The starting design is a 68-residue minibinder that lies against a helical stretch of its target, a type I restriction modification DNA specificity domain-containing protein from Methanobrevibacter. All structures and outcomes described here are computed, and none comes from an experiment.

Target sequence: MKTTLDQIAEISIGASISRYSKKYDGEKQKIDVLYCKVDEFYTREGDIAKDIDSKYLTQNGDVIFRLSSPQVAISISENSEIPEGVVVSSKFVIIKPRDVNPDFLAELLNSNIARNQIQKFSEGIIKQIKKNDVARLKFEIPSLEEQKEYVEYINLINKEIKLQKQLLKENIDLKEGIIQKSQGVE

Starting binder sequence: SSLDTEKLKVLLRILKRQVKKNKDTKNGKEYKRRYKSIKRRGEKAIAEGDILKIMAITREGEALKFEM

Computed backbone of the complex, before any changes:
């Protein structure tokens, strides 16, 4: 049975960075800020209001979802590439699942099931969605035990994908090196 | 490798659950028969350390999962 995301999670928009950085007249701190280029999340240190509300910082169990195309999600855990305590801007929503595995939810949001629904919201040339569009996304949510099994399997697949990408890069470099050697390059 | 073995082990647990959920459906008996074959051959391949068989059986199991 399908449910809407807002029935199984609390969804909030991130901080206005302009308000908490460039236009902020109080004491600032150096703190990591979340960015996403294409489909890769990363952090970069910024000068952000020292009194920024902790609700705008990543917490373990959060799912962060980008509102502009390509929409991509990441889950936050002790072992994730993006740690706790990172400032989330209003380019993202912060999703706090209730009785749903965050890794499973991130995979749902990154799936064609989510993408196909998002495409219906943005008919025409508009490539950005709103918080309420995310809230209306519909998914079938299996038991927590099933979610953990799927995540466990997907994590093994992701490890395999990473190794395959490393091998591909090595083979591309090898091919280039062979050709350069044939032309007298060392 | 240990990754291929772990993938098959996890997949077998998923298949067991899905076969149980589908036991009273139209194709439930066929799914159970295919699962039992995949499990038997998969466990043998793991015991033998036969990585190519592990990978092939994993593909069979994934196909069964998508059908259910």
């Amino acid at each position: 049975m399908k449910t809407t995301l807002d029935q199984i999670a609390e969804i909030s928009i991130g901080a206005s960075i302009s308000r908490y950085s460039k236009k902020y007249d109080g004491e600032k701190q150096k703190i990591d800020v979340l960015y996403c280029k294409v489909d890769e999340f990363y952090t970069r240190e910024g000068d952000i209001a020292k009194d920024i509300d902790s609700k705008y910082l990543t917490q373990n169990g959060d799912v962060i979802f980008r509102l502009s195309s390509p929409q991509v999600a990441i889950s936050i855990s002790e072992n994730s590439e993006i740690p706790e305590g990172v400032v989330v801007s209003s380019k993202f929503v912060i999703i706090k699942p209730r009785d749903v595995n965050p890794d499973f939810l991130a995979e749902l949001l990154n799936s064609n099931i989510a993408r196909n629904q998002i495409q219906k919201f943005s008919e025409g040339i508009i490539k950005q969605i709103k918080k309420n569009d995310v809230a209306r996304l519909k998914f079938e949510i299996p038991s927590l035990e099933e979610q953990k099994e799927y995540v466990e399997y997907i994590n093994l697949i992701n490890k395999e994908i990473k190794l395959q990408k490393q091998l591909l890069k090595e083979n591309i470099d090898l091919k280039e090196g062979i050709i350069q050697k044939s032309q007298g390059v060392e | 490798s240990s990754l291929d073995t772990e993938k098959l082990k996890v997949l077998l647990r998923i298949l067991k659950r899905q076969v149980k959920k589908n036991k009273d459906t139209k194709n439930g008996k066929e799914y159970k028969r295919r699962y039992k074959s995949i499990k038997r051959r998969g466990e043998k391949a793991i015991a033998e350390g036969d990585i190519l068989k592990i990978m092939a059986i994993t593909r069979e199991g994934e196909a069964l999962k998508f059908e259910m």

The binder's first helix makes most of the contacts. Its Leu3, Val10, Leu11 and Ile14 cover a strip of the target that includes Tyr150, Tyr153 and Leu156. Around this strip the target is rich in glutamate, and the binder forms salt bridges from Lys7 to Glu160, Arg13 to Glu152, Arg17 to Glu145 and Glu149, and Lys21 to Glu146. Binder Gln18 hydrogen-bonds to target Glu146 and Tyr150. From the binder's third helix, Glu62 hydrogen-bonds to Tyr153 and Lys65 rests against Tyr150.

Each step makes one or two swaps in the binder and compares the result with the reference, the best design up to that point.

## Step 1: Arg13Ala

Arg13Ala is predicted to be deleterious. In the reference, the arginine reaches from the first helix to form a salt bridge with target Glu152. Alanine has neither the length nor the charge to do so, and the variant cannot be placed on the target with confidence. The lost ion pair is a likely cause, although there is no reliable structure in which to check. The starting design remains the reference.

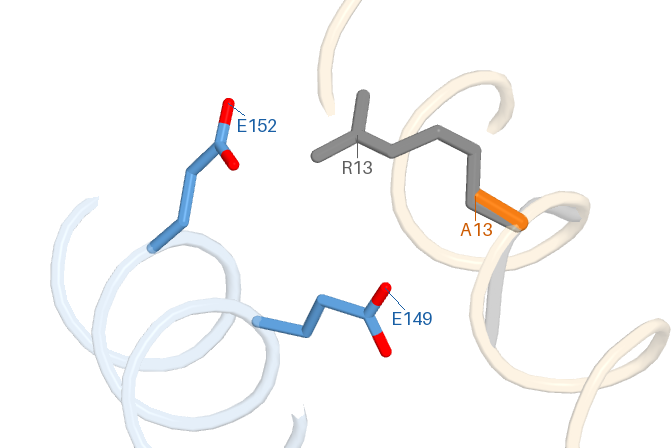
Arg13Ala near target Glu149 and Glu152, with the variant laid onto the earlier design's pose; the old side chain is gray, the new one orange and the target's residues blue. Throughout, dashed lines are the polar contacts of just the one model drawn; the description keeps to bonds found in a majority of the models.

## Step 2: Gln18Phe and Lys65Gln

With Gln18Phe and Lys65Gln together, predicted affinity decreases. Both original residues meet target Tyr150: Gln18 by a hydrogen bond, which it also makes to Glu146, and Lys65 by lying against the tyrosine. Phenylalanine cannot supply those hydrogen bonds, and glutamine offers a shorter hydrocarbon stem than lysine. The variant's binding mode is uncertain and either swap could be responsible. Neither is kept.

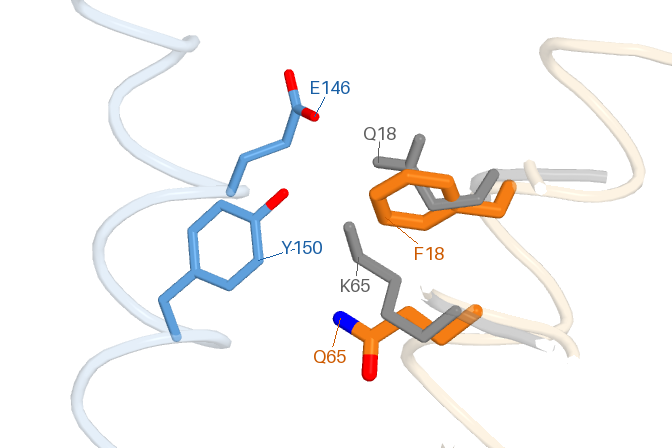
Gln18Phe and Lys65Gln, shown with target Glu146 and Tyr150.

## Step 3: Leu52Glu

The Leu52Glu variant scores above the reference. Position 52 lies in the third helix, and neither leucine nor glutamate makes a lasting contact with the target, so the interface does not explain the gain. An effect on the binder's own fold or surface is possible. The swap is carried forward.

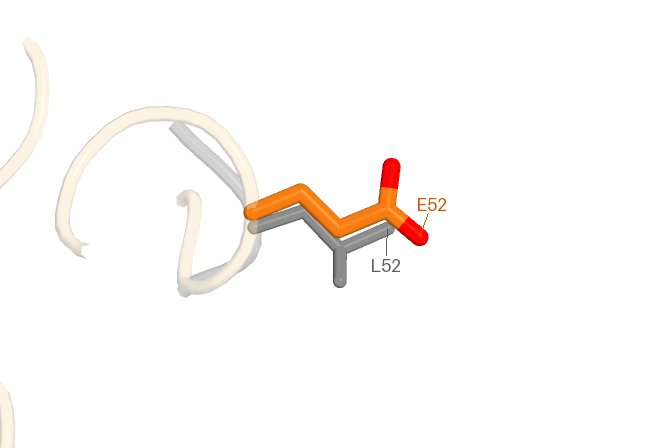
Leu52Glu, with no target residue near enough to be drawn.

## Step 4: Leu3Ile and Lys65Phe

Combining Leu3Ile with Lys65Phe increases predicted affinity by a large margin. Near the start of the first helix, Leu3 lies against target Leu156, Lys159 and Glu160, whereas isoleucine retains only the contact with Glu160. At position 65, phenylalanine takes over the lysine's place against target Tyr150.

An aromatic ring offers a tyrosine a broad, rigid, nonpolar surface, which makes Phe65 a chemically attractive explanation. The swaps are not tested separately, however, so the gain belongs to the pair. Both enter the reference.

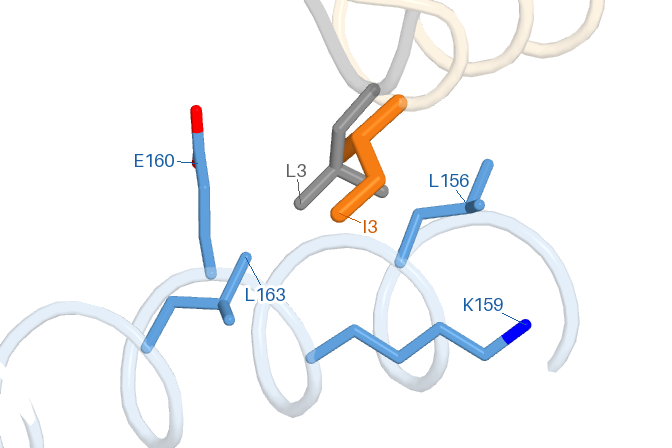
Leu3Ile, shown with target Leu156, Lys159, Glu160 and Leu163.

## Step 5: Val10Ile

Val10Ile is inferior by the score. In the current reference, the valine sits in the middle of the interface against target Glu152 and Tyr153. Isoleucine, larger by one methylene group, keeps those neighbors and also reaches Leu156. Added contact is therefore no guarantee of a better design. The extra bulk may disturb a fit that is already close, and valine stays.

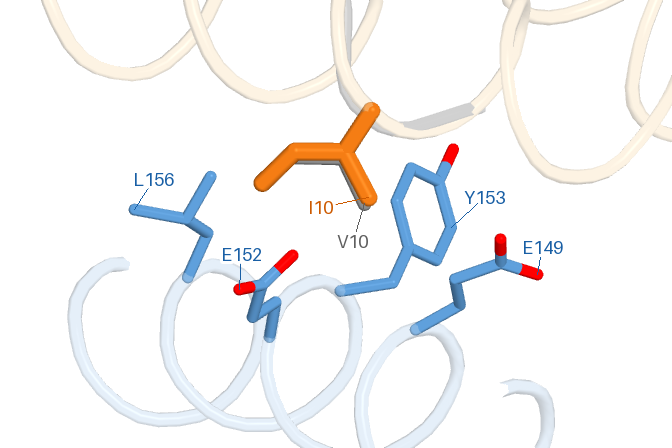
Val10Ile among target Glu149, Glu152, Tyr153 and Leu156.

## Step 6: Lys36Glu

Lys36Glu is predicted to be neutral. The swap reverses a charge in the second helix, where neither side chain engages the target consistently. Although the binding site is acidic, this position is presumably too far from it for the charge to matter much. The reference keeps Lys36.

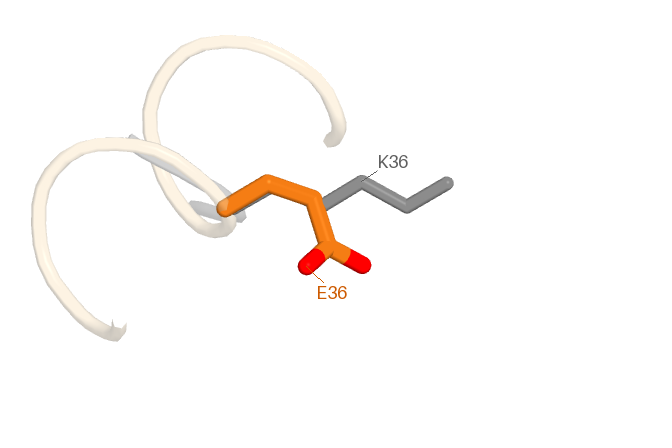
Lys36Glu, with no target residue within drawing range.

## Step 7: Lys21Asn

After Lys21Asn, predicted affinity is essentially unchanged. The lysine forms a salt bridge with target Glu146 at one end of the interface, while the shorter, uncharged asparagine only grazes that residue. Ion pairs at an edge often contribute little because water competes for both partners, and that may be the case here. With nothing gained, Lys21 is retained.

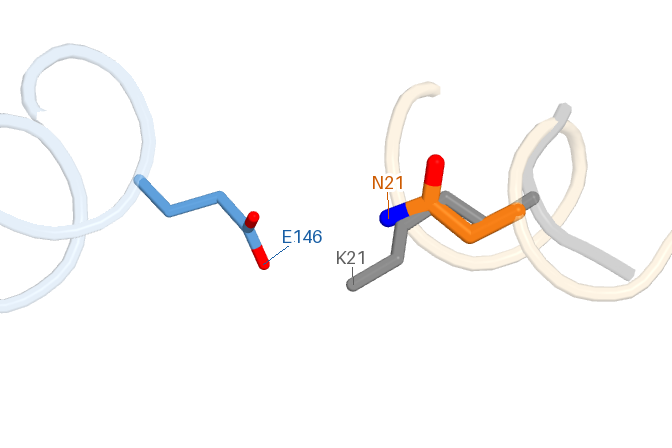
Lys21Asn beside target Glu146.

## Step 8: Arg17Trp

Arg17Trp lowers predicted affinity. In the reference, the arginine lies against target Glu146 and forms a salt bridge with Glu149. Tryptophan gives up that bridge and rests on Glu145 and Glu146. Other binder residues adjust: Arg13 now contacts and pairs with Glu149, Ile3 touches Lys159, and Gln18 loses its hydrogen bond to Glu146. The large indole ring may crowd this end of the site, at a cost that the new contacts do not repay. The swap is discarded.

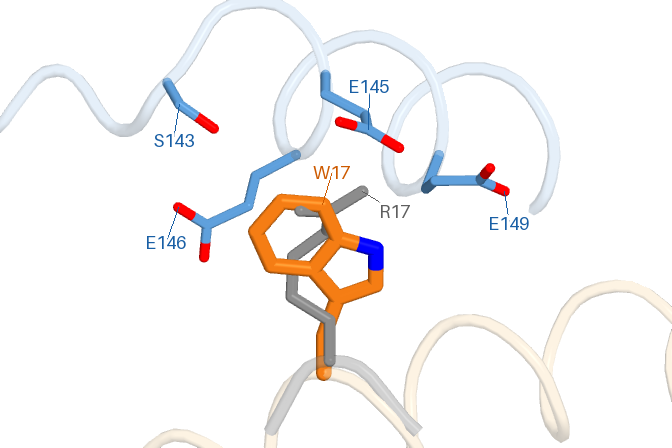
Arg17Trp, shown with target Ser143, Glu145, Glu146 and Glu149.

## Step 9: Glu6Arg and Arg13Phe

The variant carrying Glu6Arg and Arg13Phe scores far below the reference. Arginine at position 6 still lies against target Leu156, but it brings a positive charge close to target Lys159. Phenylalanine at position 13 touches Glu149 and cannot replace the salt bridge to Glu152. Binder Gln18 also loses its hydrogen bond to Glu146.

The result agrees with step 1, where removing Arg13 is also unfavorable, but repulsion at position 6 could contribute as well. Neither swap is adopted.

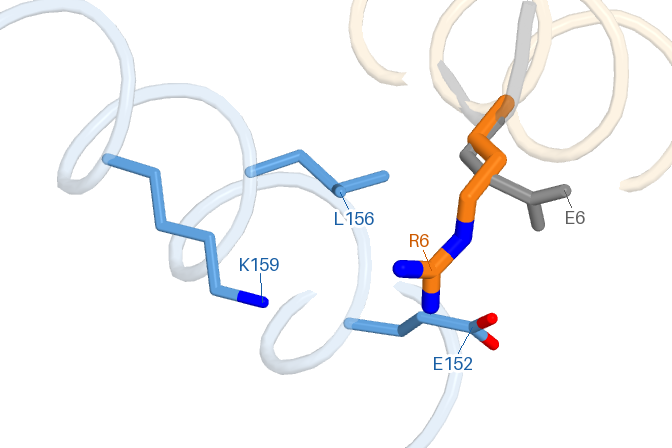
Glu6Arg, shown with target Glu152, Leu156 and Lys159.

## Step 10: Arg17Ile

Arg17Ile is predicted to be beneficial. The arginine's salt bridge to target Glu149 disappears, and isoleucine settles against Glu145 and Glu146. Binder Arg13 takes up Glu149, both lying against it and forming a salt bridge.

Tryptophan produces the same rearrangement in step 8, so the new bridge cannot be the whole explanation. Unlike tryptophan, isoleucine leaves the hydrogen bond from Gln18 to Glu146 intact. A compact nonpolar side chain probably covers the hydrocarbon stems of the glutamates without displacing its neighbors. Ile17 becomes part of the reference.

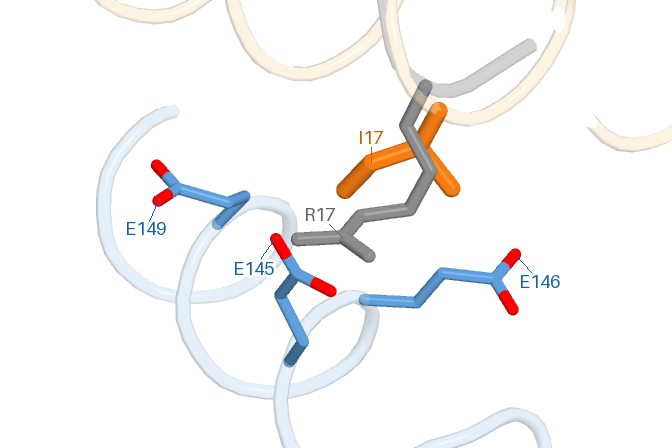
Arg17Ile, shown with target Glu145, Glu146 and Glu149.

## Step 11: Ile17Asn

With Ile17Asn, predicted affinity is much lower. Asparagine hydrogen-bonds to target Glu149, but the contacts with Glu145 and Glu146 are gone, and binder Arg13 loses its hold on Glu149, including the salt bridge. The polar side chain seems to compete with Arg13 while providing less nonpolar surface, which would make its hydrogen bond a poor exchange. Isoleucine stays.

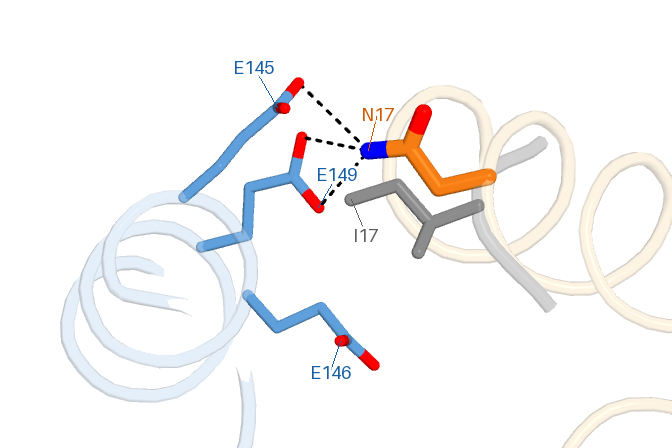
Ile17Asn, shown with target Glu145, Glu146 and Glu149.

## Step 12: Ile3Phe and Lys21Arg

Ile3Phe with Lys21Arg is markedly inferior by the score. Ile3 now only brushes target Leu156, Lys159 and Leu163, whereas phenylalanine makes firmer contact with Leu156, Lys159 and Glu160. Arginine at position 21 preserves the salt bridge to Glu146 and adds a hydrogen bond to Tyr150, though it does not lie against Glu146 as lysine does.

The changes spread along the binder helix. Val10 gains contact with Leu156, Ile17 shifts from Glu145 toward Glu149, and Gln18 loses its hydrogen bond to Glu146. Larger residues at both ends may reseat the helix unfavorably, but their separate effects are unknown. The reference is unchanged.

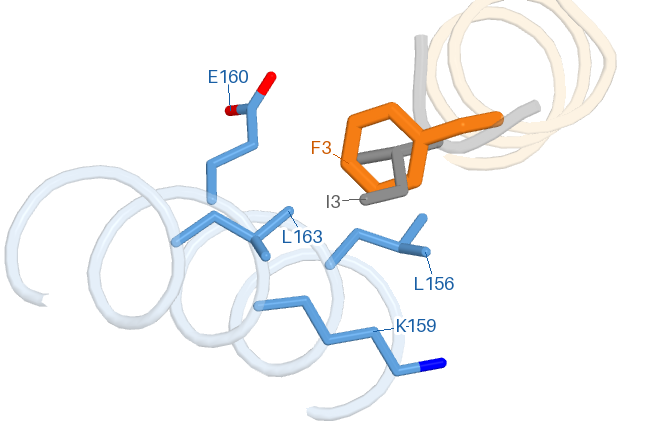
Ile3Phe, shown with target Leu156, Lys159, Glu160 and Leu163.

## Step 13: Glu6Lys

Glu6Lys scores level with the reference. The glutamate lies against target Leu156 and close to the like-charged Glu152. Lysine keeps the leucine contact and removes that potential repulsion, without forming a salt bridge of its own. Charge appears to matter little here, which points toward Arg13Phe as the more damaging swap in step 9, although lysine is an imperfect stand-in for arginine. Glu6 is retained.

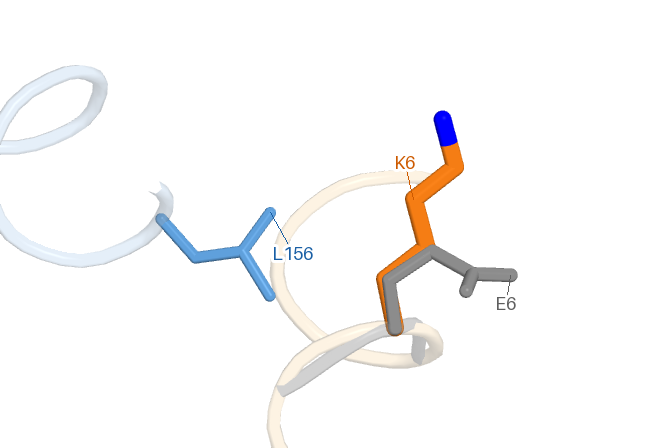
Glu6Lys next to target Leu156.

## Step 14: Ile17Leu

Ile17Leu makes no appreciable difference to predicted affinity. Leucine rests on target Glu145 and Glu146 just as isoleucine does. The two are isomers, so the position seems to depend more on moderate size and nonpolar character than on where the side chain branches. The reference keeps Ile17.

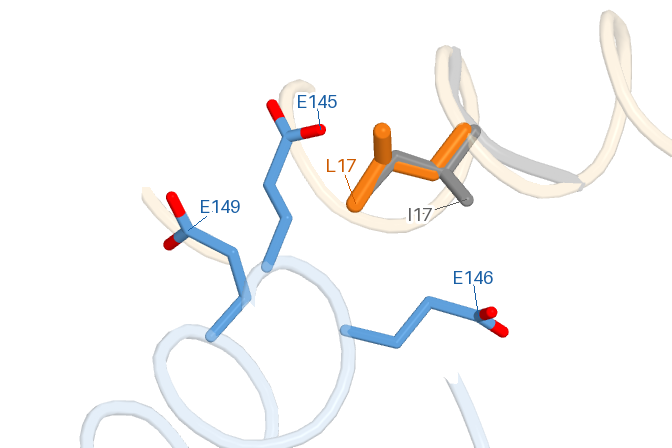
Ile17Leu, shown with target Glu145, Glu146 and Glu149.

## Step 15: Glu62Phe

Predicted affinity decreases with Glu62Phe. The glutamate, in the third helix, accepts a hydrogen bond from target Tyr153. Phenylalanine lies against the same tyrosine but cannot satisfy its hydroxyl group. Since the first helix already provides Tyr153 with nonpolar contacts, a polar partner is probably more useful here than another ring. The swap is not kept.

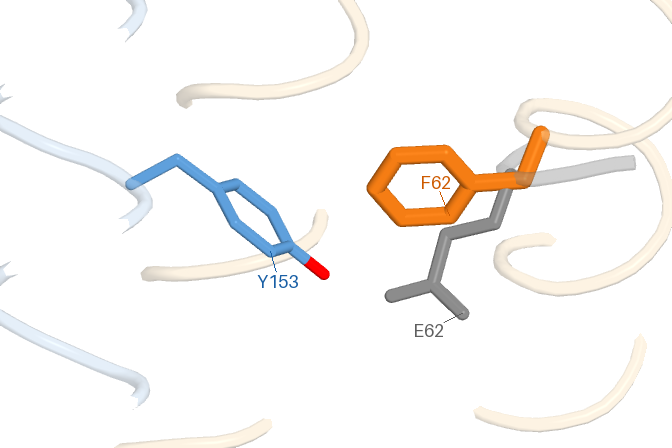
Glu62Phe beside target Tyr153.

## The final design and the target's preferences

The best design is the one reached in step 10, which carries Leu3Ile, Arg17Ile, Leu52Glu and Lys65Phe. It scores far above the starting design, and its interface is predicted with confidence.

Final binder sequence: SSIDTEKLKVLLRILKIQVKKNKDTKNGKEYKRRYKSIKRRGEKAIAEGDIEKIMAITREGEALFFEM

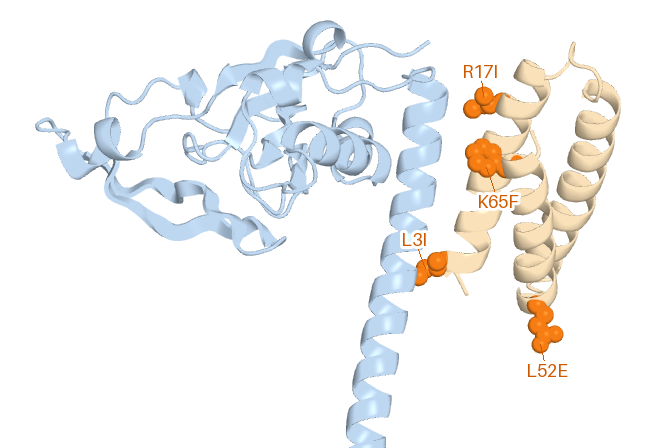
The whole final complex, with the target in pale blue, the binder in pale orange and the side chains that differ from the start as orange spheres.

The predictions favor a helix that fits closely over target Tyr150, Tyr153 and Leu156. Binder Lys7, Val10, Leu11 and Ile14 form this center, with Lys7 also pairing with Glu160, although only position 10 is varied, and it prefers valine to isoleucine. The third helix adds a hydrogen-bond acceptor, Glu62, for Tyr153, and a ring, Phe65, against Tyr150. Phe65 is favored in combination with Ile3, while the benefit of Glu52 is unexplained by contacts.

Along the target's glutamates, the predictions favor arginine at binder position 13, paired with Glu149 and Glu152, and a medium-sized aliphatic residue, isoleucine or leucine, at position 17. Gln18 appears worth preserving, since every variant that loses its hydrogen bond to Glu146 scores below its reference. The charges at binder positions 6, 21 and 36 seem to matter little.

The changes to avoid are removing Arg13, placing a very bulky or small polar residue at position 17, trading Glu62 for a nonpolar ring, and enlarging positions 3 and 21 together. Acidic as this site is, the predictions favor a well-placed positive charge beside a snug nonpolar contact over a charged partner at every position.